The target is an SRPBCC domain-containing protein from Actinomycetota, possibly just one domain of it. Its binding site is made mostly of loops and neighbouring helical surface.

Target sequence: MSEAVVIEAVRKTITVDCAVEEAFRVFTTDAISWWPIDTHSIHGTEVREIVFEERQGGDFYEVAAGGERGHWGTIIAWEPPGRLVLGWNILKQEAIGTEVEVRFTPEGDGTRVELEHRGWETLAEGAAAKRDDYDTGWDHVLRFYERRLEA

Starting minibinder, 75 residues: QRVLKELSLMRRKSDGALVIIAEIDGISKAVPYKETKELLKKDPAELLKLIKEEGVVVDPEDYFNIGYIQFYVDQ

The predicted pose of the binder on its target:
Amino acid sequence: MSEAVVIEAVRKTITVDCAVEEAFRVFTTDAISWWPIDTHSIHGTEVREIVFEERQGGDFYEVAAGGERGHWGTIIAWEPPGRLVLGWNILKQEAIGTEVEVRFTPEGDGTRVELEHRGWETLAEGAAAKRDDYDTGWDHVLRFYERRLEA
Amino acid sequence: QRVLKELSLMRRKSDGALVIIAEIDGISKAVPYKETKELLKKDPAELLKLIKEEGVVVDPEDYFNIGYIQFYVDQ
Repeated sequence: MSEAVVIEAVRKTITVDCAVEEAFRVFTTDAISWWPIDTHSIHGTEVREIVFEERQGGDFYEVAAGGERGHWGTIIAWEPPGRLVLGWNILKQEAIGTEVEVRFTPEGDGTRVELEHRGWETLAEGAAAKRDDYDTGWDHVLRFYERRLEA
Repeated sequence: QRVLKELSLMRRKSDGALVIIAEIDGISKAVPYKETKELLKKDPAELLKLIKEEGVVVDPEDYFNIGYIQFYVDQ
């Protein structure tokens, strides 16, 4: 029996200048307006929609021109406007995926957005490096979200 | 005994090409996603073998990571 390896979750905290309802909507319903699809998607610049099926157990995926889907994950929890949890499982593999939790909390005149990407301990060798890749990736992705809300 | 194996879906920064990458003994090797995606669906263990034998050596810093693809093999 091997000992469990503890790998710290990726954690990001940002503040945006809008109410929680808008912060949640832009993160989810309006994801296509800000997500960097040219770099961080399966279909690249052909992506036309990013879809959250708004319920527990719903799918989370991109849709390209011509209708082809690219699976990103599943919705584990859908609790607007304050919380969502995504099972992160690109291309829908049979093995274990990770989880992304996003919380939206009032803070001053705006909203605190907290992202936690966890579950790295169950991955193959090199899980810490993968966690670090996503740490950098979320910095990149979330910068576009912030920019969208600045407009 | 089941062993967890892994491939990465990655996008080359220079031209946007989508590839499947495996790390083998500290060396990253790539094959094109478009030409190998059906093998990935059918038999990811065979795809890992193909990457080992025919993959092009790459630097993962030249790519954005899109996601990890994990599967079990028996030993």

The binder begins with Glu6 and Arg11, on strand 1, holding target Lys130 and the target's Thr39–Ile42 loop, respectively. Its strand 4 lies against target His40, Gln93, Ala95 and Tyr134. All structures here are predicted, and every binding outcome is computed from them rather than measured. Each mutant is made from the best design so far, called the template, and compared with it.

## Mutant 1

Do serine in place of Leu4, aspartate in place of Glu6 and methionine in place of Ile66 weaken or strengthen binding?

Prediction: They weaken it. Asp6 keeps the salt bridge to target Lys130, and Met66 reaches more of the target's His40 loop, so the contacts leave the decline unexplained.

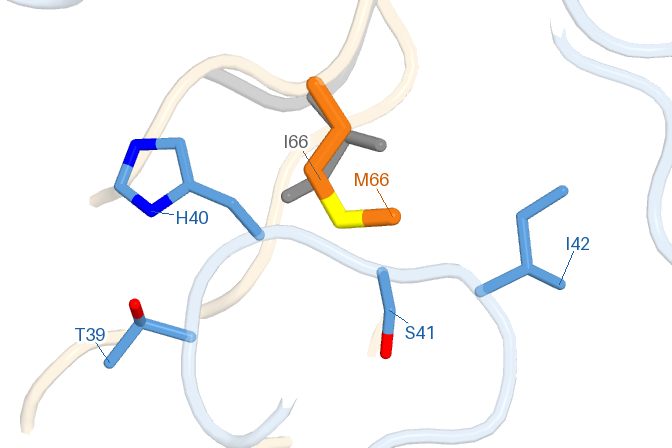
Methionine (orange) in place of Ile66 (gray), beside target Thr39 to Ile42 (blue). In every panel, a dashed line is a polar contact in that particular model; a bond that most other predictions lack is treated as absent in the text.

## Mutant 2

What would you expect from leucine in place of Lys41 and tyrosine in place of Ile69?

Prediction: Stronger binding, probably. Tyr69 keeps the contact with target Gln93 and adds target Leu91, which Leu41 brushes from helix 1. Covering this hydrophobic side chain may help, though neither replacement is tested alone. Both enter the template.

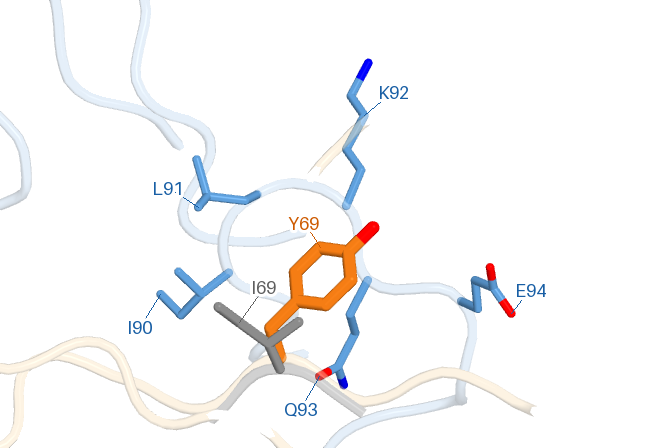
Tyrosine in place of Ile69, near target Leu91 and Gln93.

## Mutant 3

Might lysine in place of Ile66, methionine in place of Tyr68 and serine in place of Tyr69 make binding poorer?

Prediction: Yes, far poorer, with no reliable pose. The template's Tyr68 packs among target Trp88, Leu123 and Tyr134 and hydrogen-bonds to target Thr98. Losing its ring and hydroxyl plausibly contributes.

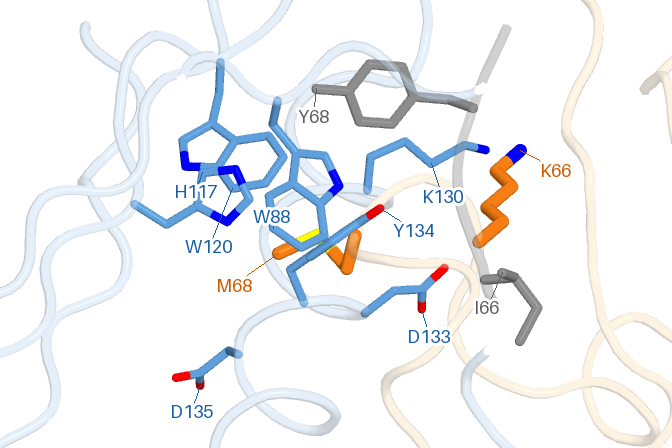
Replacements Met68 and Lys66, overlaid on the template's pose near target Trp88 and Tyr134.

## Mutant 4

Can serine in place of Leu4, methionine in place of Arg11 and leucine in place of Ile66 be considered beneficial?

Prediction: No, they are highly detrimental, leaving the binder's placement uncertain. Arg11 donates hydrogen bonds to the backbone of target Thr39, Ser41 and Ile42, which methionine's side chain cannot do.

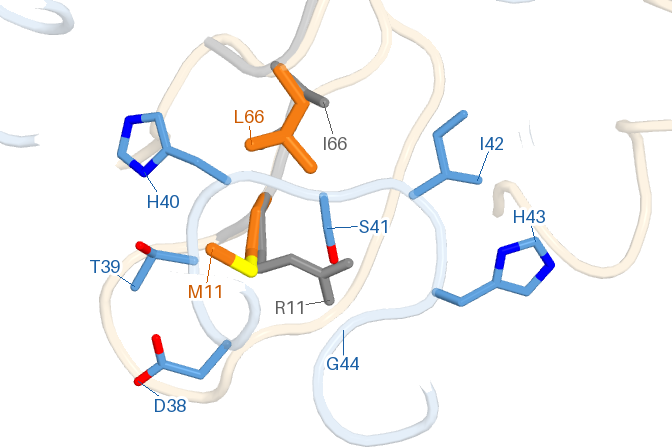
Replacements Met11 and Leu66, overlaid on the template's pose near target Asp38 to Gly44.

## Mutant 5

Do aspartate in place of Phe64, alanine in place of Tyr68 and leucine in place of Tyr72 weaken or strengthen binding?

Prediction: They weaken it greatly, and no convincing complex emerges. Strand 4 loses three rings that cover target His40, Tyr134 and Ala95, probably sacrificing too much packing.

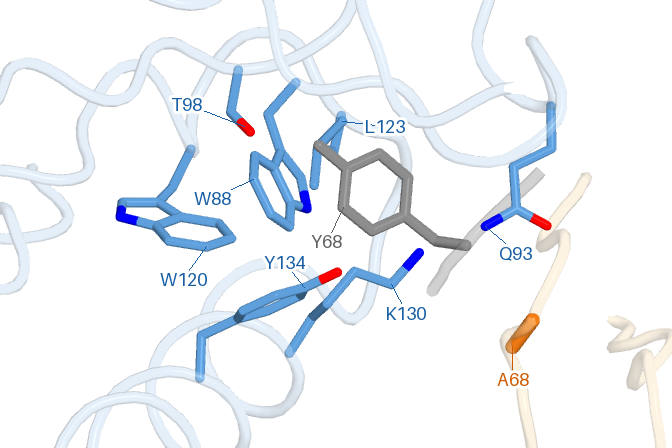
Alanine in place of Tyr68, near target Trp88, Leu123 and Tyr134.

## Mutant 6

What would you expect from histidine in place of Leu18 and tyrosine in place of Gln70?

Prediction: Much weaker binding, with no settled pose. On strand 2, polar histidine may suit target Ile42 less than leucine does, while tyrosine may disturb Gln70's backbone pairing with target Glu94.

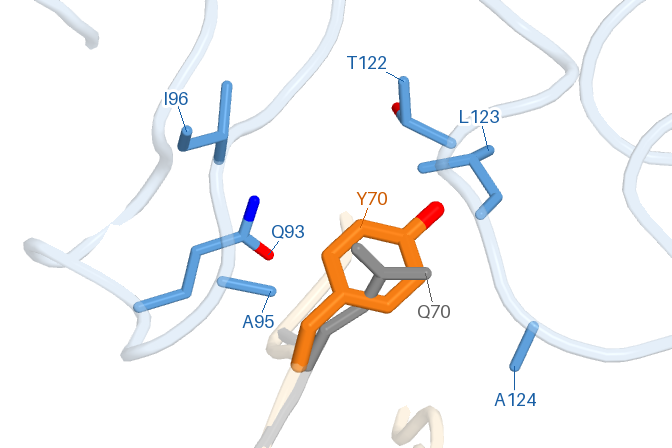
Tyrosine in place of Gln70, overlaid on the template's pose near target Gln93 and Leu123.

## Mutant 7

Might histidine in place of Asn65 and tyrosine in place of Gln70 make binding poorer?

Prediction: Yes, poorer binding is expected. His65 trades a hydrogen bond to target Asp133 for packing against target Tyr134. Tyr70 reaches target Lys130 but loses the backbone pairing with target Glu94. The new packing apparently fails to compensate.

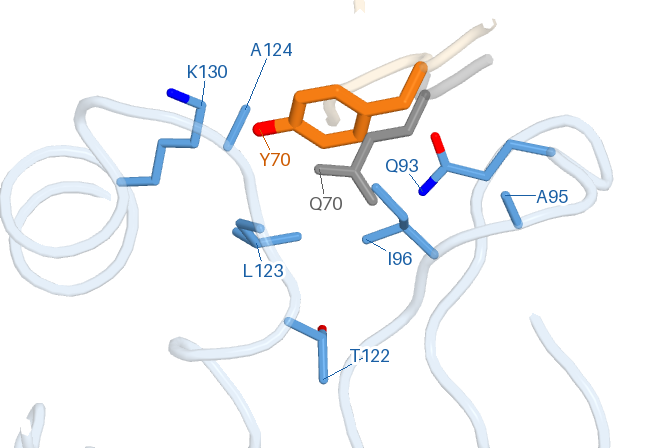
Tyrosine in place of Gln70, near target Gln93, Leu123 and Lys130.

## Mutant 8

Can lysine in place of Asn65 and leucine in place of Gln70 be considered beneficial?

Prediction: No, they are very detrimental. Lys65 gains a salt bridge to target Asp133, and Leu70 preserves glutamine's packing. However, the pairing with target Glu94 and Tyr68's hold on target Trp88 disappear, which may matter more.

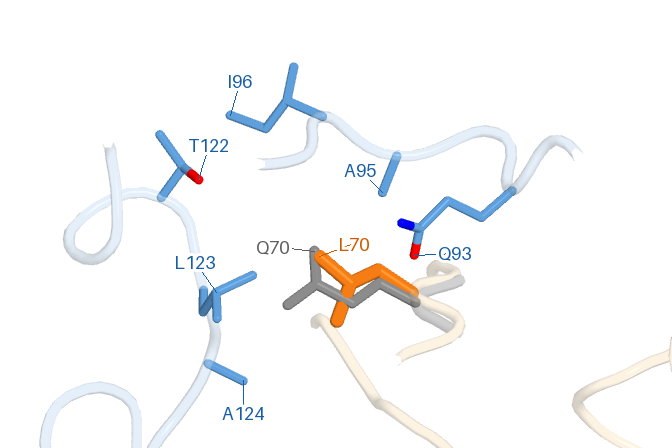
Leucine in place of Gln70, near target Gln93, Ala95 and Leu123.

## Mutant 9

Do valine in place of Phe64 and alanine in place of Tyr69 weaken or strengthen binding?

Prediction: Neither; it stays about level. Val64 still meets target His40, and Ala69 rests against target Ile90 and Leu91. New packing by Leu9 may offset the missing rings. The template stays unchanged.

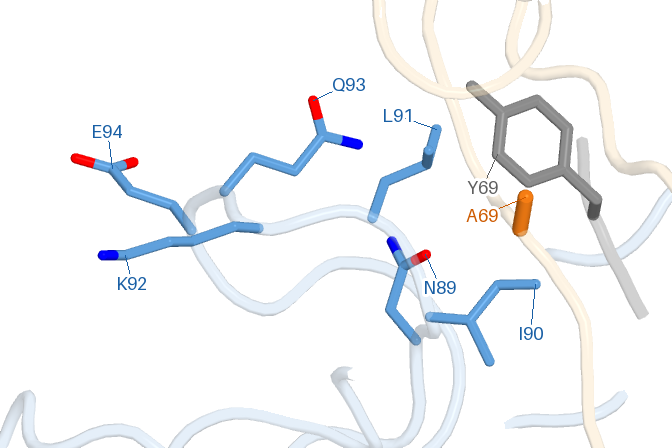
Alanine in place of Tyr69, near target Ile90 and Leu91.

## Mutant 10

What would you expect from serine in place of both Arg11 and Phe64, with phenylalanine in place of Gln70?

Prediction: Far weaker binding, without a dependable pose. Arg11 and Phe64 both grip the target's Thr39 loop, and serine is probably too short for either role. Phe70's share is unclear.

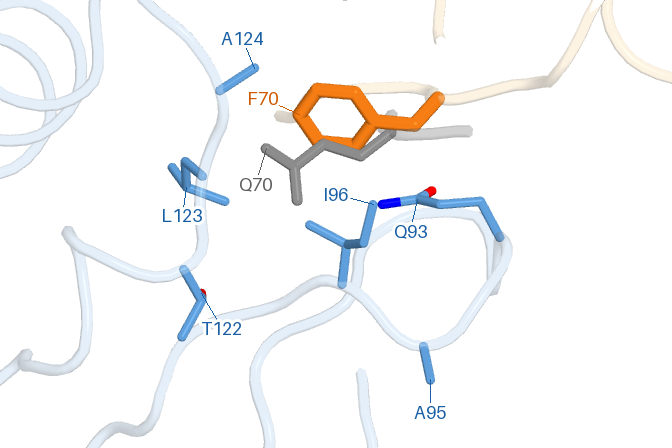
Phenylalanine in place of Gln70, near target Gln93 and Leu123.

## Mutant 11

Might alanine in place of Leu4, glutamine in place of Lys5 and lysine in place of Leu18 make binding poorer?

Prediction: Yes, much poorer, and the docking is uncertain. The two leucines cover target Ala124 and Ile42, so shrinking one and charging the other may cost hydrophobic contact.

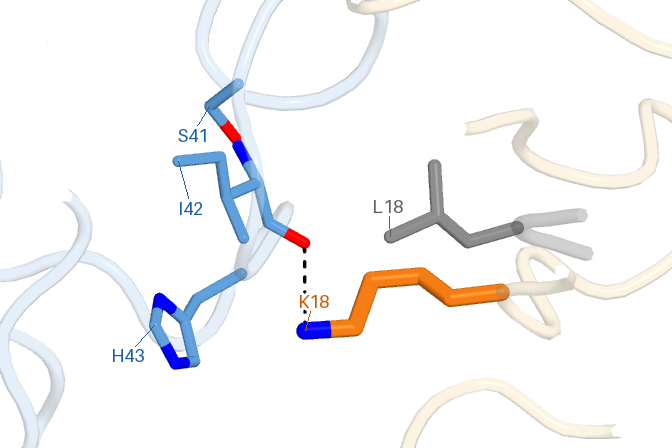
Lysine in place of Leu18, near target Ile42.

## Mutant 12

Can phenylalanine in place of Leu4 and histidine in place of Lys37 be considered beneficial?

Prediction: No, they are strongly detrimental. Phe4 still touches target Ala124, but His37, on helix 1, loses the salt bridge to target Glu68. That loss may contribute, along with contacts shed by Arg11, Ile66 and Tyr68.

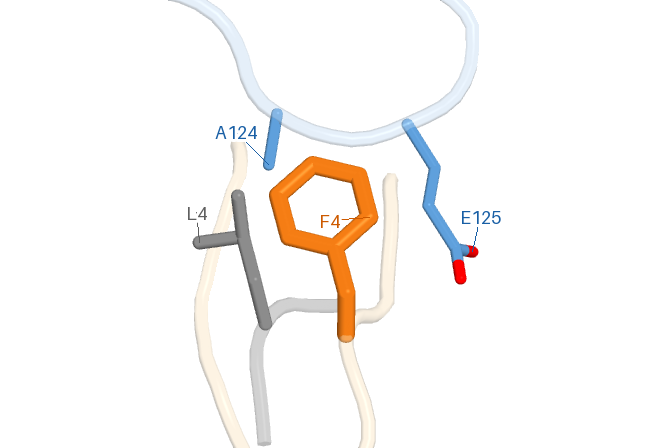
Phenylalanine in place of Leu4, near target Ala124 and Glu125, with the template overlaid on the mutant's pose.

## Mutant 13

Do leucine in place of Lys5 and tyrosine in place of Arg11 weaken or strengthen binding?

Prediction: They weaken it sharply, leaving no clear binding mode. Lys5 only grazes target Ala124, so the likelier cause is losing arginine's several hydrogen bonds to the target backbone.

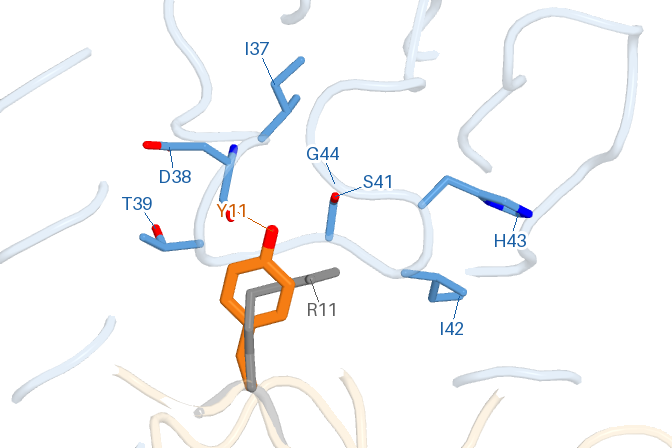
Tyrosine in place of Arg11, overlaid on the template's pose near target Thr39, Ser41 and Ile42.

## Mutant 14

What would you expect from alanine in place of Phe64, asparagine in place of Gly67 and phenylalanine in place of Tyr69?

Prediction: Much weaker binding, with no trustworthy pose. Positions 64 and 69 tolerate change in mutant 9, casting suspicion on Asn67, which may crowd target Ile90 and Tyr134. Ala64 could also be too small.

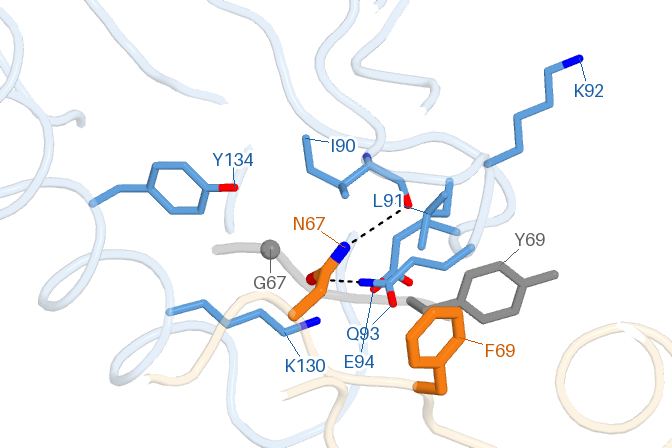
Replacements Phe69 and Asn67, near target Ile90, Leu91 and Tyr134.

## Mutant 15

Might tyrosine in place of Arg11, aspartate in place of Asn65 and asparagine in place of Tyr68 make binding poorer?

Prediction: Yes, far poorer; the binder cannot be placed reliably. Two well-connected side chains go at once, and Asp65 may repel target Asp133, formerly a hydrogen-bond partner.

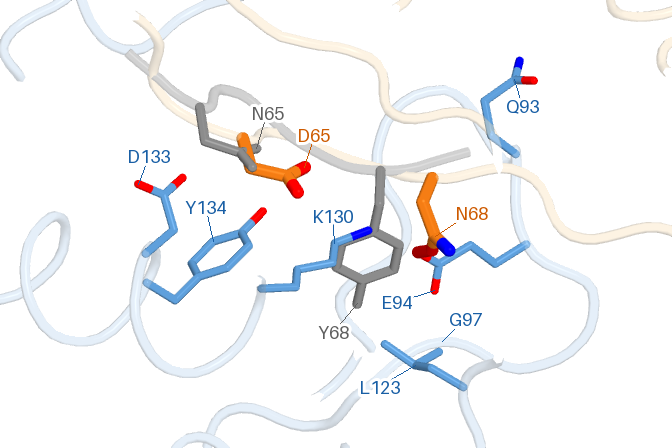
Replacements Asn68 and Asp65, near target Lys130, Asp133 and Tyr134.

## Mutant 16

Can asparagine in place of Gln70 and methionine in place of Phe71 be considered beneficial?

Prediction: No, they are detrimental. The shorter Asn70 hydrogen-bonds to target Gln93 but no longer reaches target Leu123, and Met71 scarcely meets target Glu94, where the ring rested. Reduced packing is a plausible cause.

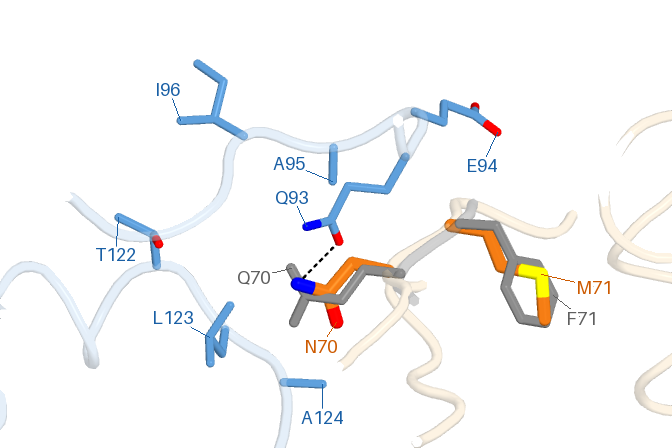
Replacements Asn70 and Met71, near target Gln93, Glu94 and Leu123.

## Mutant 17

Do serine in place of Glu6 and isoleucine in place of Leu9 weaken or strengthen binding?

Prediction: They strengthen it. Ser6 holds target Lys130 by a hydrogen bond instead of a salt bridge, while Ile9 turns a glancing touch on target Leu91 into packing. The closer hydrophobic fit may help, but the effects cannot be separated. Both join the template.

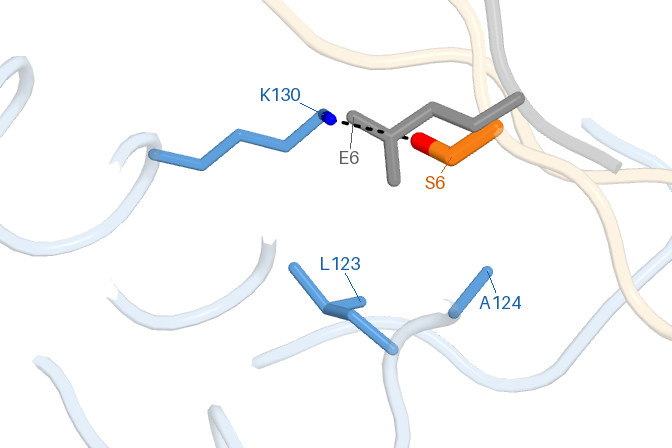
Serine in place of Glu6, near target Lys130.

## Mutant 18

What would you expect from aspartate in place of Leu7 and lysine in place of Phe71?

Prediction: Far weaker binding. Asp7, like leucine, only skims target Lys130. Lys71 abandons target Glu94 despite their opposite charges, and Gln70 and Tyr72 lose their backbone hydrogen bonds to it. The ring may therefore steady this end of strand 4.

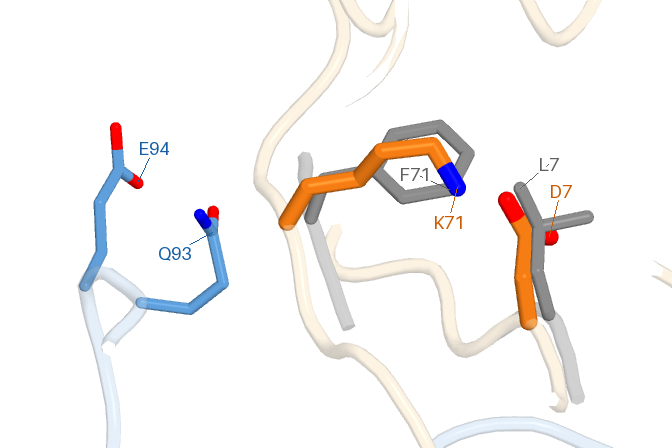
Replacements Lys71 and Asp7, with target Gln93 and Glu94.

## Mutant 19

Might arginine in place of Met10, lysine in place of Gly16 and leucine in place of Asn65 make binding poorer?

Prediction: No; it should improve. Arg10 and Lys16 form salt bridges with target Asp133 and Asp38, respectively, where their predecessors make little or no contact. Leu65 gives up a hydrogen bond but packs against target Asp133 and Tyr134. Matching charges plausibly helps, and all three replacements are kept.

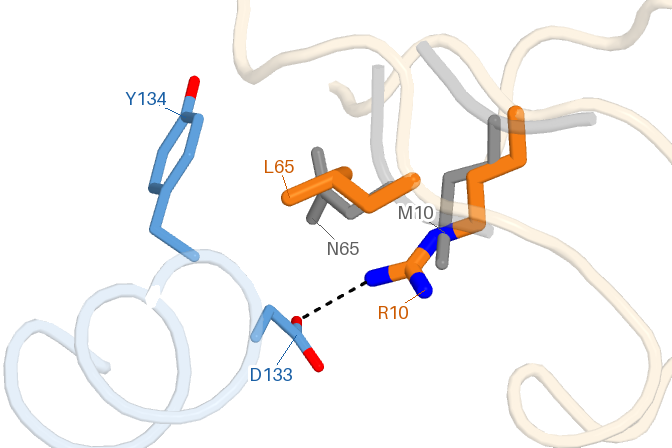
Replacements Leu65 and Arg10, near target Asp133 and Tyr134.

## What the target wants

Mutant 19 is the best design overall and is predicted to bind far better than the start. It carries the replacements Ser6, Ile9, Arg10, Lys16, Leu41, Leu65 and Tyr69.

Final sequence: QRVLKSLSIRRRKSDKALVIIAEIDGISKAVPYKETKELLLKDPAELLKLIKEEGVVVDPEDYFLIGYYQFYVDQ

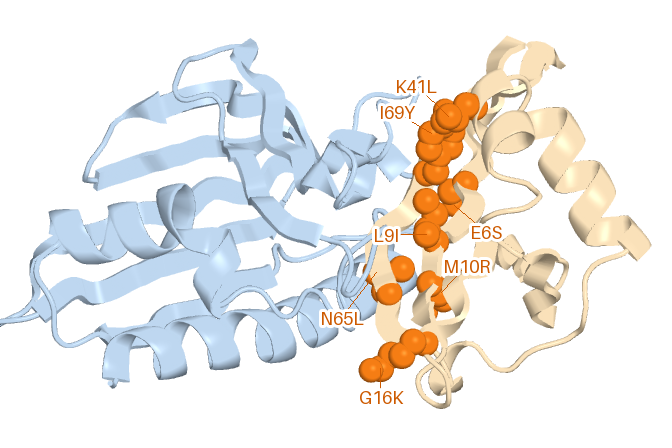
The final complex, with the target pale blue, the binder pale orange and side chains that differ from the start as orange spheres.

The predictions favor a binder anchored by arginine at 11, bonding to the backbone of the target's Thr39–Ile42 loop, and by strand 4, with tyrosine at 68 against target Tyr134 and glutamine at 70 and phenylalanine at 71 along target Gln93 and Glu94. They favor hydrophobic side chains at 9, 41 and 69 around target Leu91, at 18 against target Ile42, and at 64 to 66 against target His40 and Tyr134. Positive charges at 10, 16 and 37 complement target Asp133, Asp38 and Glu68, while serine suffices at 6.

The predictions disfavor replacing Arg11, Tyr68, Gln70 or Phe71, making position 18 polar, and possibly enlarging Gly67. Every mutant combines replacements, so each of these preferences remains an inference.